# Minibinder variants against carbon monoxide dehydrogenase subunit G

The target was carbon monoxide dehydrogenase subunit G from Burkholderiales.

Target sequence: MEFNGSQHIGASRAEVWRRLNDHQTLQECLPGCEQFQLQDDGAYDAVIVASIGPIKARFKGIARFSNHEERVGYRIEGNGSGGIAGFGKLNANIRLEDSDGGTTLHYLATAQLGGKLAQIGSRLVGSVANKLLADFFSRFEKLVSERQETASP

Starting binder sequence: SSEEEEDAEAERSIAAFLFGPGLFEEPEVREQIRGLSPAERRAIRDRLIAAFERMLRSNGLEDDPEARAQLEELRRAAFAGLGLSDEQ

Predicted complex (target, then binder):
Amino acid sequence: MEFNGSQHIGASRAEVWRRLNDHQTLQECLPGCEQFQLQDDGAYDAVIVASIGPIKARFKGIARFSNHEERVGYRIEGNGSGGIAGFGKLNANIRLEDSDGGTTLHYLATAQLGGKLAQIGSRLVGSVANKLLADFFSRFEKLVSERQETASP
Amino acid sequence: SSEEEEDAEAERSIAAFLFGPGLFEEPEVREQIRGLSPAERRAIRDRLIAAFERMLRSNGLEDDPEARAQLEELRRAAFAGLGLSDEQ
Repeated sequence: MEFNGSQHIGASRAEVWRRLNDHQTLQECLPGCEQFQLQDDGAYDAVIVASIGPIKARFKGIARFSNHEERVGYRIEGNGSGGIAGFGKLNANIRLEDSDGGTTLHYLATAQLGGKLAQIGSRLVGSVANKLLADFFSRFEKLVSERQETASP
Repeated sequence: SSEEEEDAEAERSIAAFLFGPGLFEEPEVREQIRGLSPAERRAIRDRLIAAFERMLRSNGLEDDPEARAQLEELRRAAFAGLGLSDEQ
């Protein structure tokens, strides 16, 4: 299934690109993320904690970034569970475009469903995925635009 | 509001359930559920339902029959993990 969207960011394409490659910035865009650690093979190990009332669950995943084009974009590949019961694979392509007042970030993502997700179907899964992506880039916009406004002399 | 913040947290947890190894299948989570009363489990159920309903509204799917059916299947699967039935 495919998901897409865009986010306007009040910062230069160079600055947006710099922050897209800053793992601490990316970790701050993932609510509940306790770990986002670069490994020797170039992948990131991620640990995300989620809760419903008193119940806390820890989710582990791997993210790999590739196809870097300076200030233009890159690809993200994500794997969460190894394919048994949940999310199987996610691929996202990120592209940056100069726009009035800053940069527009475009994303196009695809996901391969497995296990329980295949039983649930694409509409609900699609809405959840869109929400997560939108939240990620909304947080990114706030971090990048706010730092640009306060840090620049 | 604090209610919207709690619903957003529940939505994030539902997303992790959908995209991760299964919220109620992890030993850590199952042990936590064993420590809950039926009333506490029903409260979790109600929060999950509210979160799913809000997701449908936010995406314009609240009246889509296929989306409603998918929500019901997810609801039943999640409630089975809590040891509840739809009759409650």

All structures and outcomes were computed rather than measured, with each effect taken from a comparison of predicted interfaces.

## Polar contacts on helices 2 and 3

The starting binder served as the first template, the design on which variants were built and against which they were compared. The E25Y/Q32E variant's predicted affinity decreased. In the template, binder Glu25 on helix 2 formed a salt bridge with target Lys116, while binder Gln32 on helix 3 lay against target Ile55 and hydrogen-bonded to the Lys56 backbone. The variant could not be placed reliably, so its contacts were unknown. Glutamate lacks glutamine's hydrogen-bond donor, which may have mattered, but neither mutation was tested alone.

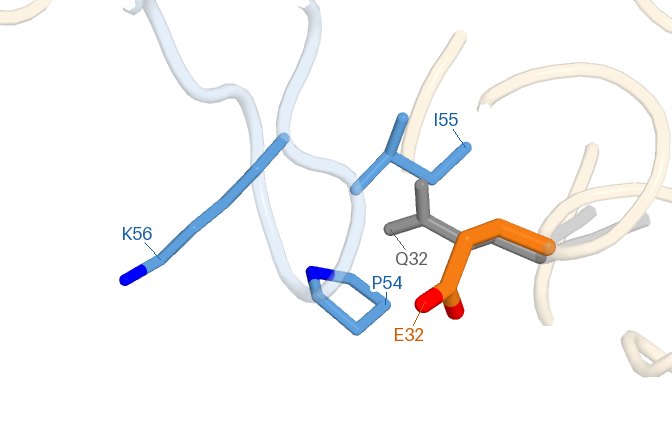
Q32E beside target Pro54, Ile55 and Lys56, with the old side chain gray, the new one orange and target residues blue. Throughout, dashed lines are the polar contacts of just the one model drawn; a bond that most other predictions lack is treated as absent in the text.

## The hydrophobic face around helix 1

The F17W/G22N variant was no different from the template in predicted binding. Binder Phe17 on helix 1 had no consistent partner, whereas the larger Trp17 reached target Ile52. Binder position 22 only grazed target Lys116, as either glycine or asparagine. Binder Pro21 and Leu23 lost contact with target Phe59 and Ile52, respectively, perhaps offsetting the gain.

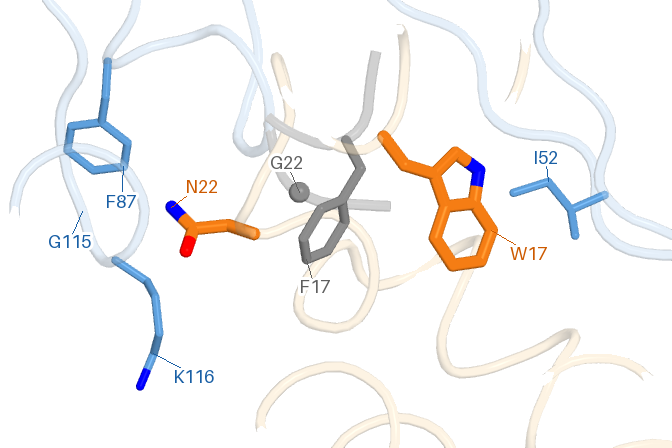
G22N and F17W with target Ile52, Phe87 and Lys116.

With M55L in place, the target was predicted to be engaged as well as by the template. Methionine and leucine at this helix 4 position both rested on target Val128, suggesting that either nonpolar side chain could cover it.

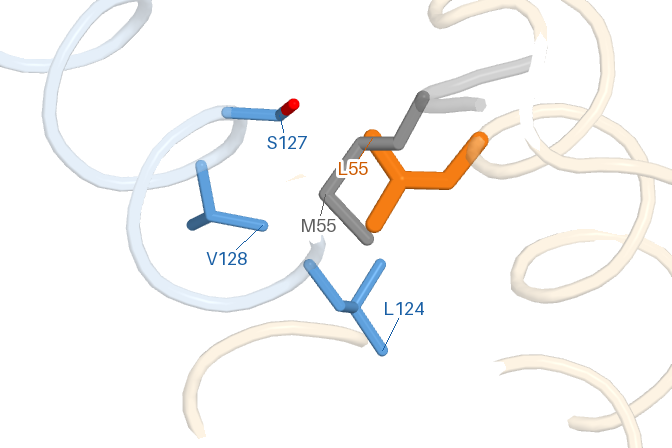
M55L with target Leu124, Ser127 and Val128.

The F17L/L18Y variant's computed affinity was maintained. Binder Leu17 only brushed target Leu117, but Tyr18 spread across target Leu117, Leu124, Val125 and Val128, where binder Leu18 had met only Val128. Its helix 1 neighbour Phe19 lost both valines, so the tyrosine seemed largely to redistribute the packing.

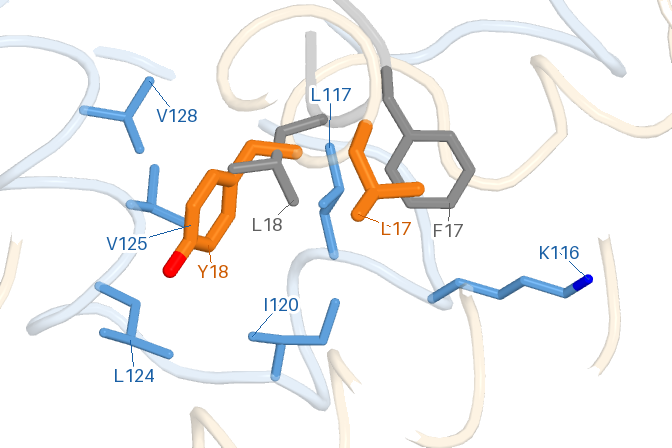
L18Y and F17L with target Leu117, Leu124, Val125 and Val128.

The L18D/F19V variant was predicted to be a weaker binder than the template. Binder Leu18 had covered target Val128, and binder Phe19 had nestled among target Phe87, Leu117, Val125, Val128, Ala129 and Leu132. No dependable arrangement emerged for the variant. Placing a charge against this nonpolar surface while shrinking the adjacent side chain was a plausible cause.

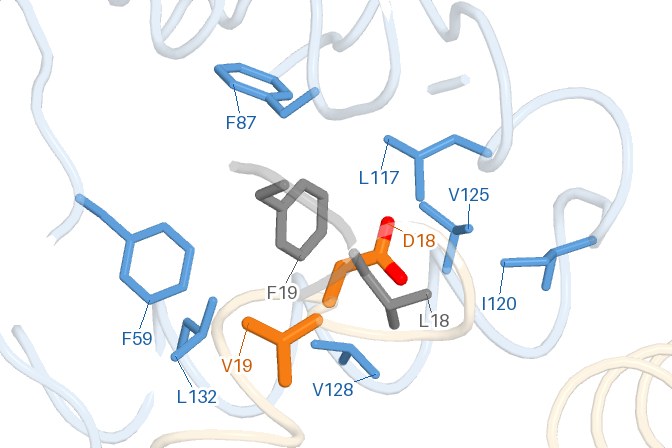
F19V and L18D, laid onto the template's pose, with target Phe87, Leu117, Val128 and Leu132.

With F19I in place, modelled engagement matched the template's. Binder Ile19 retained only target Leu117 from the phenylalanine's broad patch, so the contacts did not explain this tolerance. The ring was evidently dispensable, which cast suspicion on L18D in the previous variant without clearing F19V.

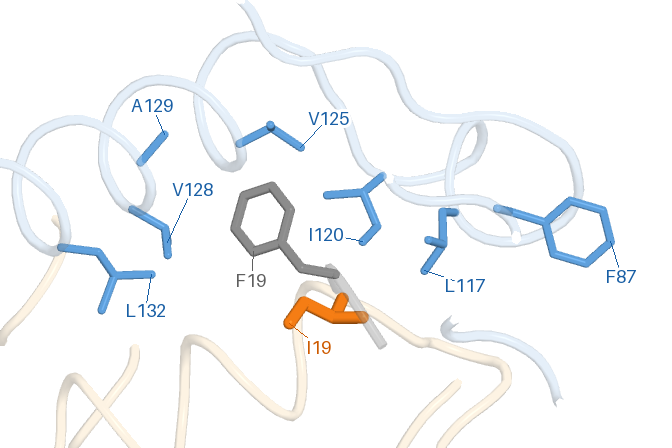
F19I with target Phe87, Leu117, Val125 and Leu132.

## Flanking helices and the loop after helix 3

The E11D/L74K variant's predicted affinity was maintained. Binder Glu11 on helix 1 had skimmed target Lys131, and binder Leu74 on helix 5 had leaned on target Ile120 and Leu124. Neither replacement held a contact. The binder shifted, losing some helix 1 packing but bringing its Leu56 onto target Leu124 and its Glu66 onto target Ile120, possibly in compensation.

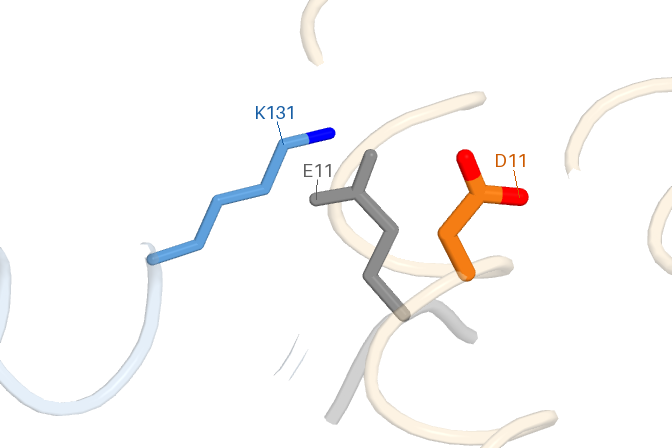
E11D beside target Lys131.

The I33R/L36F variant was predicted to be a far weaker binder than the template. Binder Ile33 on helix 3 and Leu36 in the following loop had both pressed against target Ile55, with the leucine also meeting target Pro54. The variant's placement was uncertain. Arginine's charge probably suited this nonpolar patch poorly, and phenylalanine may have crowded it, but their effects could not be separated.

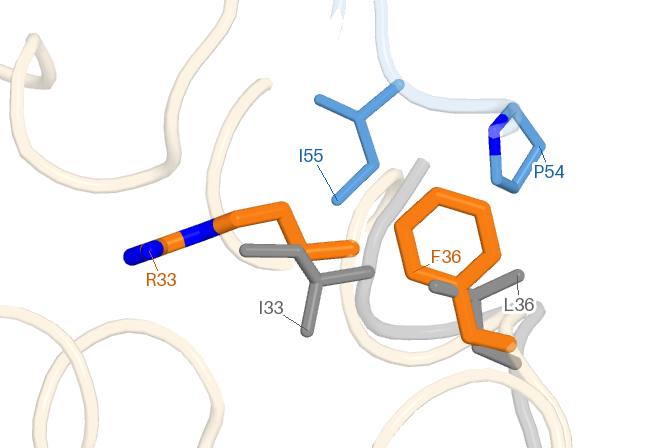
L36F and I33R, laid onto the template's pose, with target Pro54 and Ile55.

With A8E in place, the target was expected to be engaged as well as before. Binder Ala8 on helix 1 had no regular partner, while Glu8 formed a salt bridge with target Arg139. Such pairs often yield little when exposed, because water already stabilizes both charges, and that may have applied here.

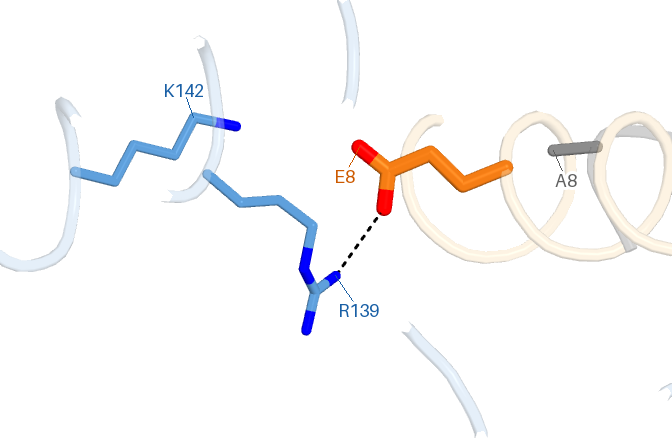
A8E with target Arg139 and Lys142.

## Helix 4 and its neighbours

The E25Q/I44F variant's computed affinity was essentially unchanged. On helix 4, binder Phe44 kept isoleucine's contacts with target Ile52 and Ile55 and added Pro54, although packing on target Phe59 diminished elsewhere. Binder Gln25 gave up the salt bridge to target Lys116. That bridge therefore appeared nonessential, though the new packing could have masked its loss.

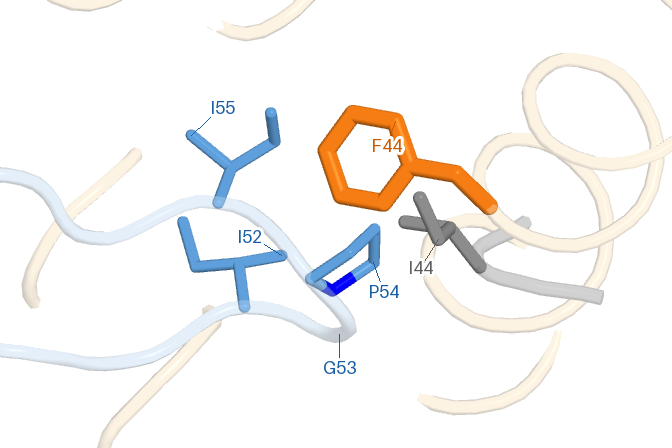
I44F with target Ile52, Pro54 and Ile55.

The A10S/N59Q variant was no different from the template in modelled binding. Binder Ser10 lost alanine's faint contact with target Ser51. On helix 4, binder Gln59 stayed against target Ser127, as asparagine had, and added a hydrogen bond to its backbone. Binder Phe19 meanwhile lost target Val125 and Val128, perhaps cancelling any benefit. The starting binder remained the template.

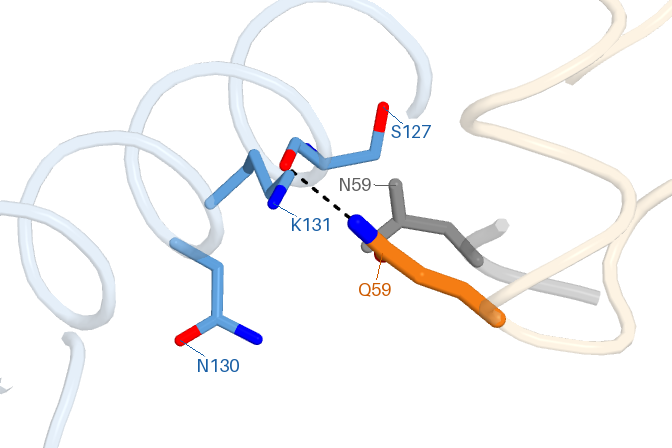
N59Q with target Ser127, Asn130 and Lys131.

With L23V and N59L in place, the target was predicted to be engaged better than by the template. Binder Leu23 on helix 2 had sat against target Ile52 and Ala57; in the shifted complex, the smaller valine only lightly met target Ala57, Phe59 and Ile84. Binder Leu59 kept target Ser127 and added Val128 and Lys131. Leucine plausibly suited the valine and the lysine's hydrocarbon stem better than either amide had, though L23V may also have helped the binder settle. This variant became the template.

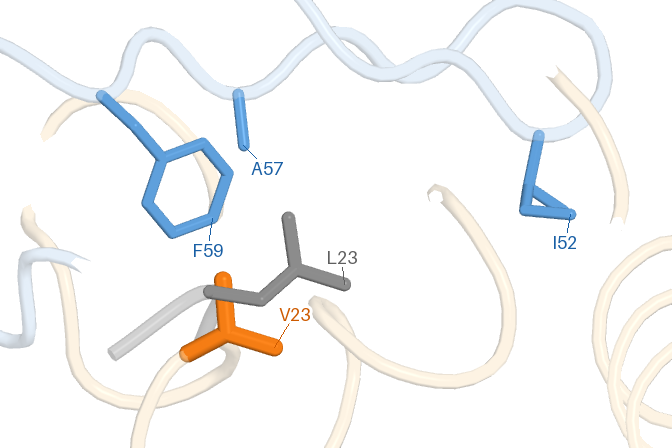
L23V with target Ile52, Ala57 and Phe59.

The Q70R variant's predicted affinity probably decreased relative to that new template. On helix 5, binder Arg70 preserved glutamine's packing against target Ile120 and Leu124 and added a hydrogen bond to the target's Gln119 backbone. These contacts did not explain a decline, and the mutation was not kept.

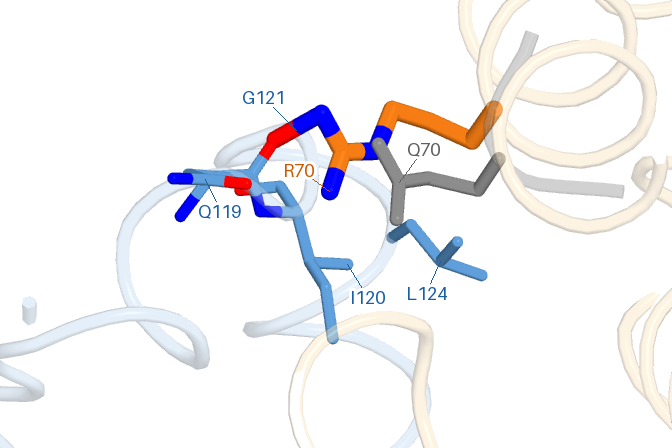
Q70R with target Gln119, Ile120 and Leu124.

The F52S variant was predicted to be a stronger binder than the template. Binder Phe52 on helix 4 had only marginal contact with target Leu124, and Ser52 had no lasting partner. The binder repositioned, however: its Phe17 gained target Ala50, Ser51 and Ile55, while its Leu61 and Gln70 lost packing on target Leu124. Removing the bulky ring may thus have let helix 1 fit better against the target's strands. F52S was carried forward.

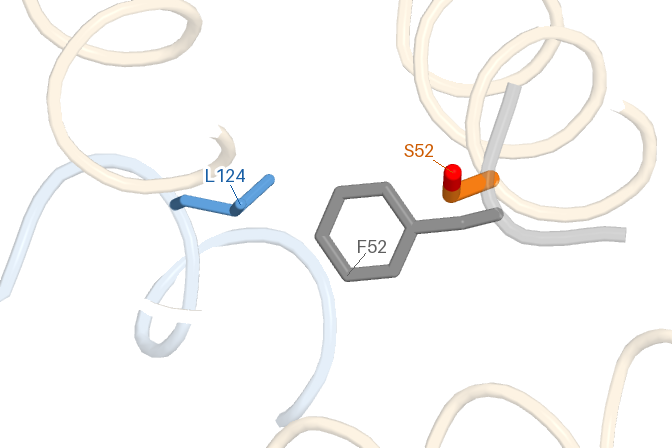
F52S beside target Leu124.

With I14A and I44T added, modelled engagement was better than with the template, and both were kept. Binder position 14 on helix 1 had no stable target contact before or after. Binder Thr44 retained target Ile52 but gave up isoleucine's contacts with Pro54 and Ile55, while binder Phe17 gained target Phe59. The smaller side chains may have made room for that ring, although neither mutation could be credited alone.

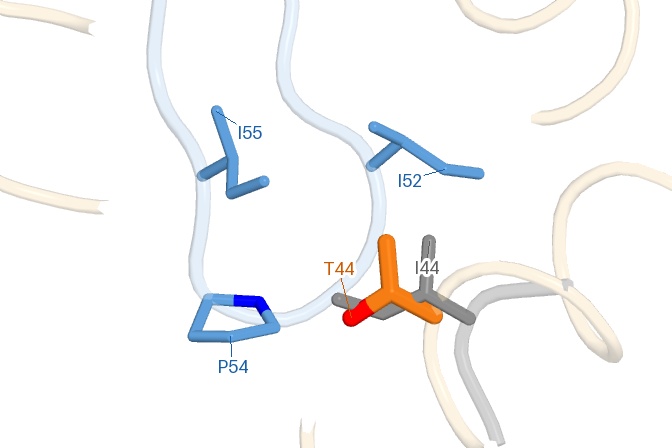
I44T with target Ile52, Pro54 and Ile55.

## The whole interface

The best design carried I14A, L23V, I44T, F52S and N59L. It was predicted to bind far better than the starting binder, with a confidently modelled interface.

Final sequence: SSEEEEDAEAERSAAAFLFGPGVFEEPEVREQIRGLSPAERRATRDRLIAASERMLRSLGLEDDPEARAQLEELRRAAFAGLGLSDEQ

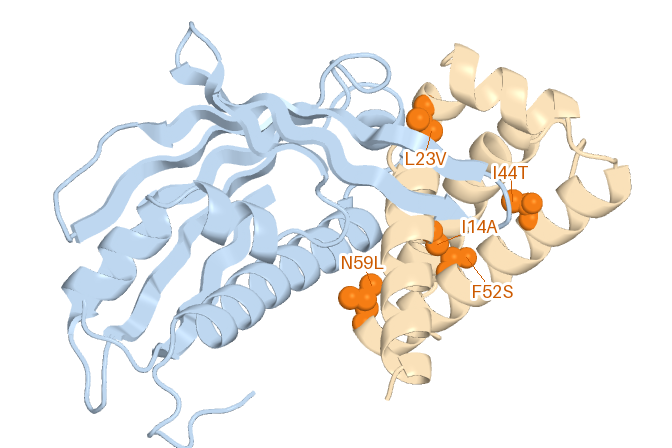
The final complex, with the target pale blue, the binder pale orange and side chains that differ from the start as orange spheres.

The predictions favored nonpolar coverage of two target surfaces. Along the target's strands and turn from Ala50 to Phe59, the binder's aromatic Phe17 packed broadly, supported by small Ala16 and aliphatic Val23, Val29, Ile33, Leu36 and Leu48. On the helical surface around target Leu124 and Val128, binder positions 19, 55 and 59 carried hydrophobic side chains, with isoleucine at 19 and leucine at 55 tolerated in the starting binder. Polar binder residues Ser13, Glu26, Gln32 and Gln70 hydrogen-bonded to the target's backbone, and binder Asp64 paired with target Arg123.

The predictions also favored less bulk at binder position 52, and at 14 and 44 together, whereas an extra salt bridge or hydrogen bond brought no evident gain. They disfavored the pairs that put charge against nonpolar patches, L18D/F19V and especially I33R/L36F, along with E25Y/Q32E and probably arginine at binder position 70.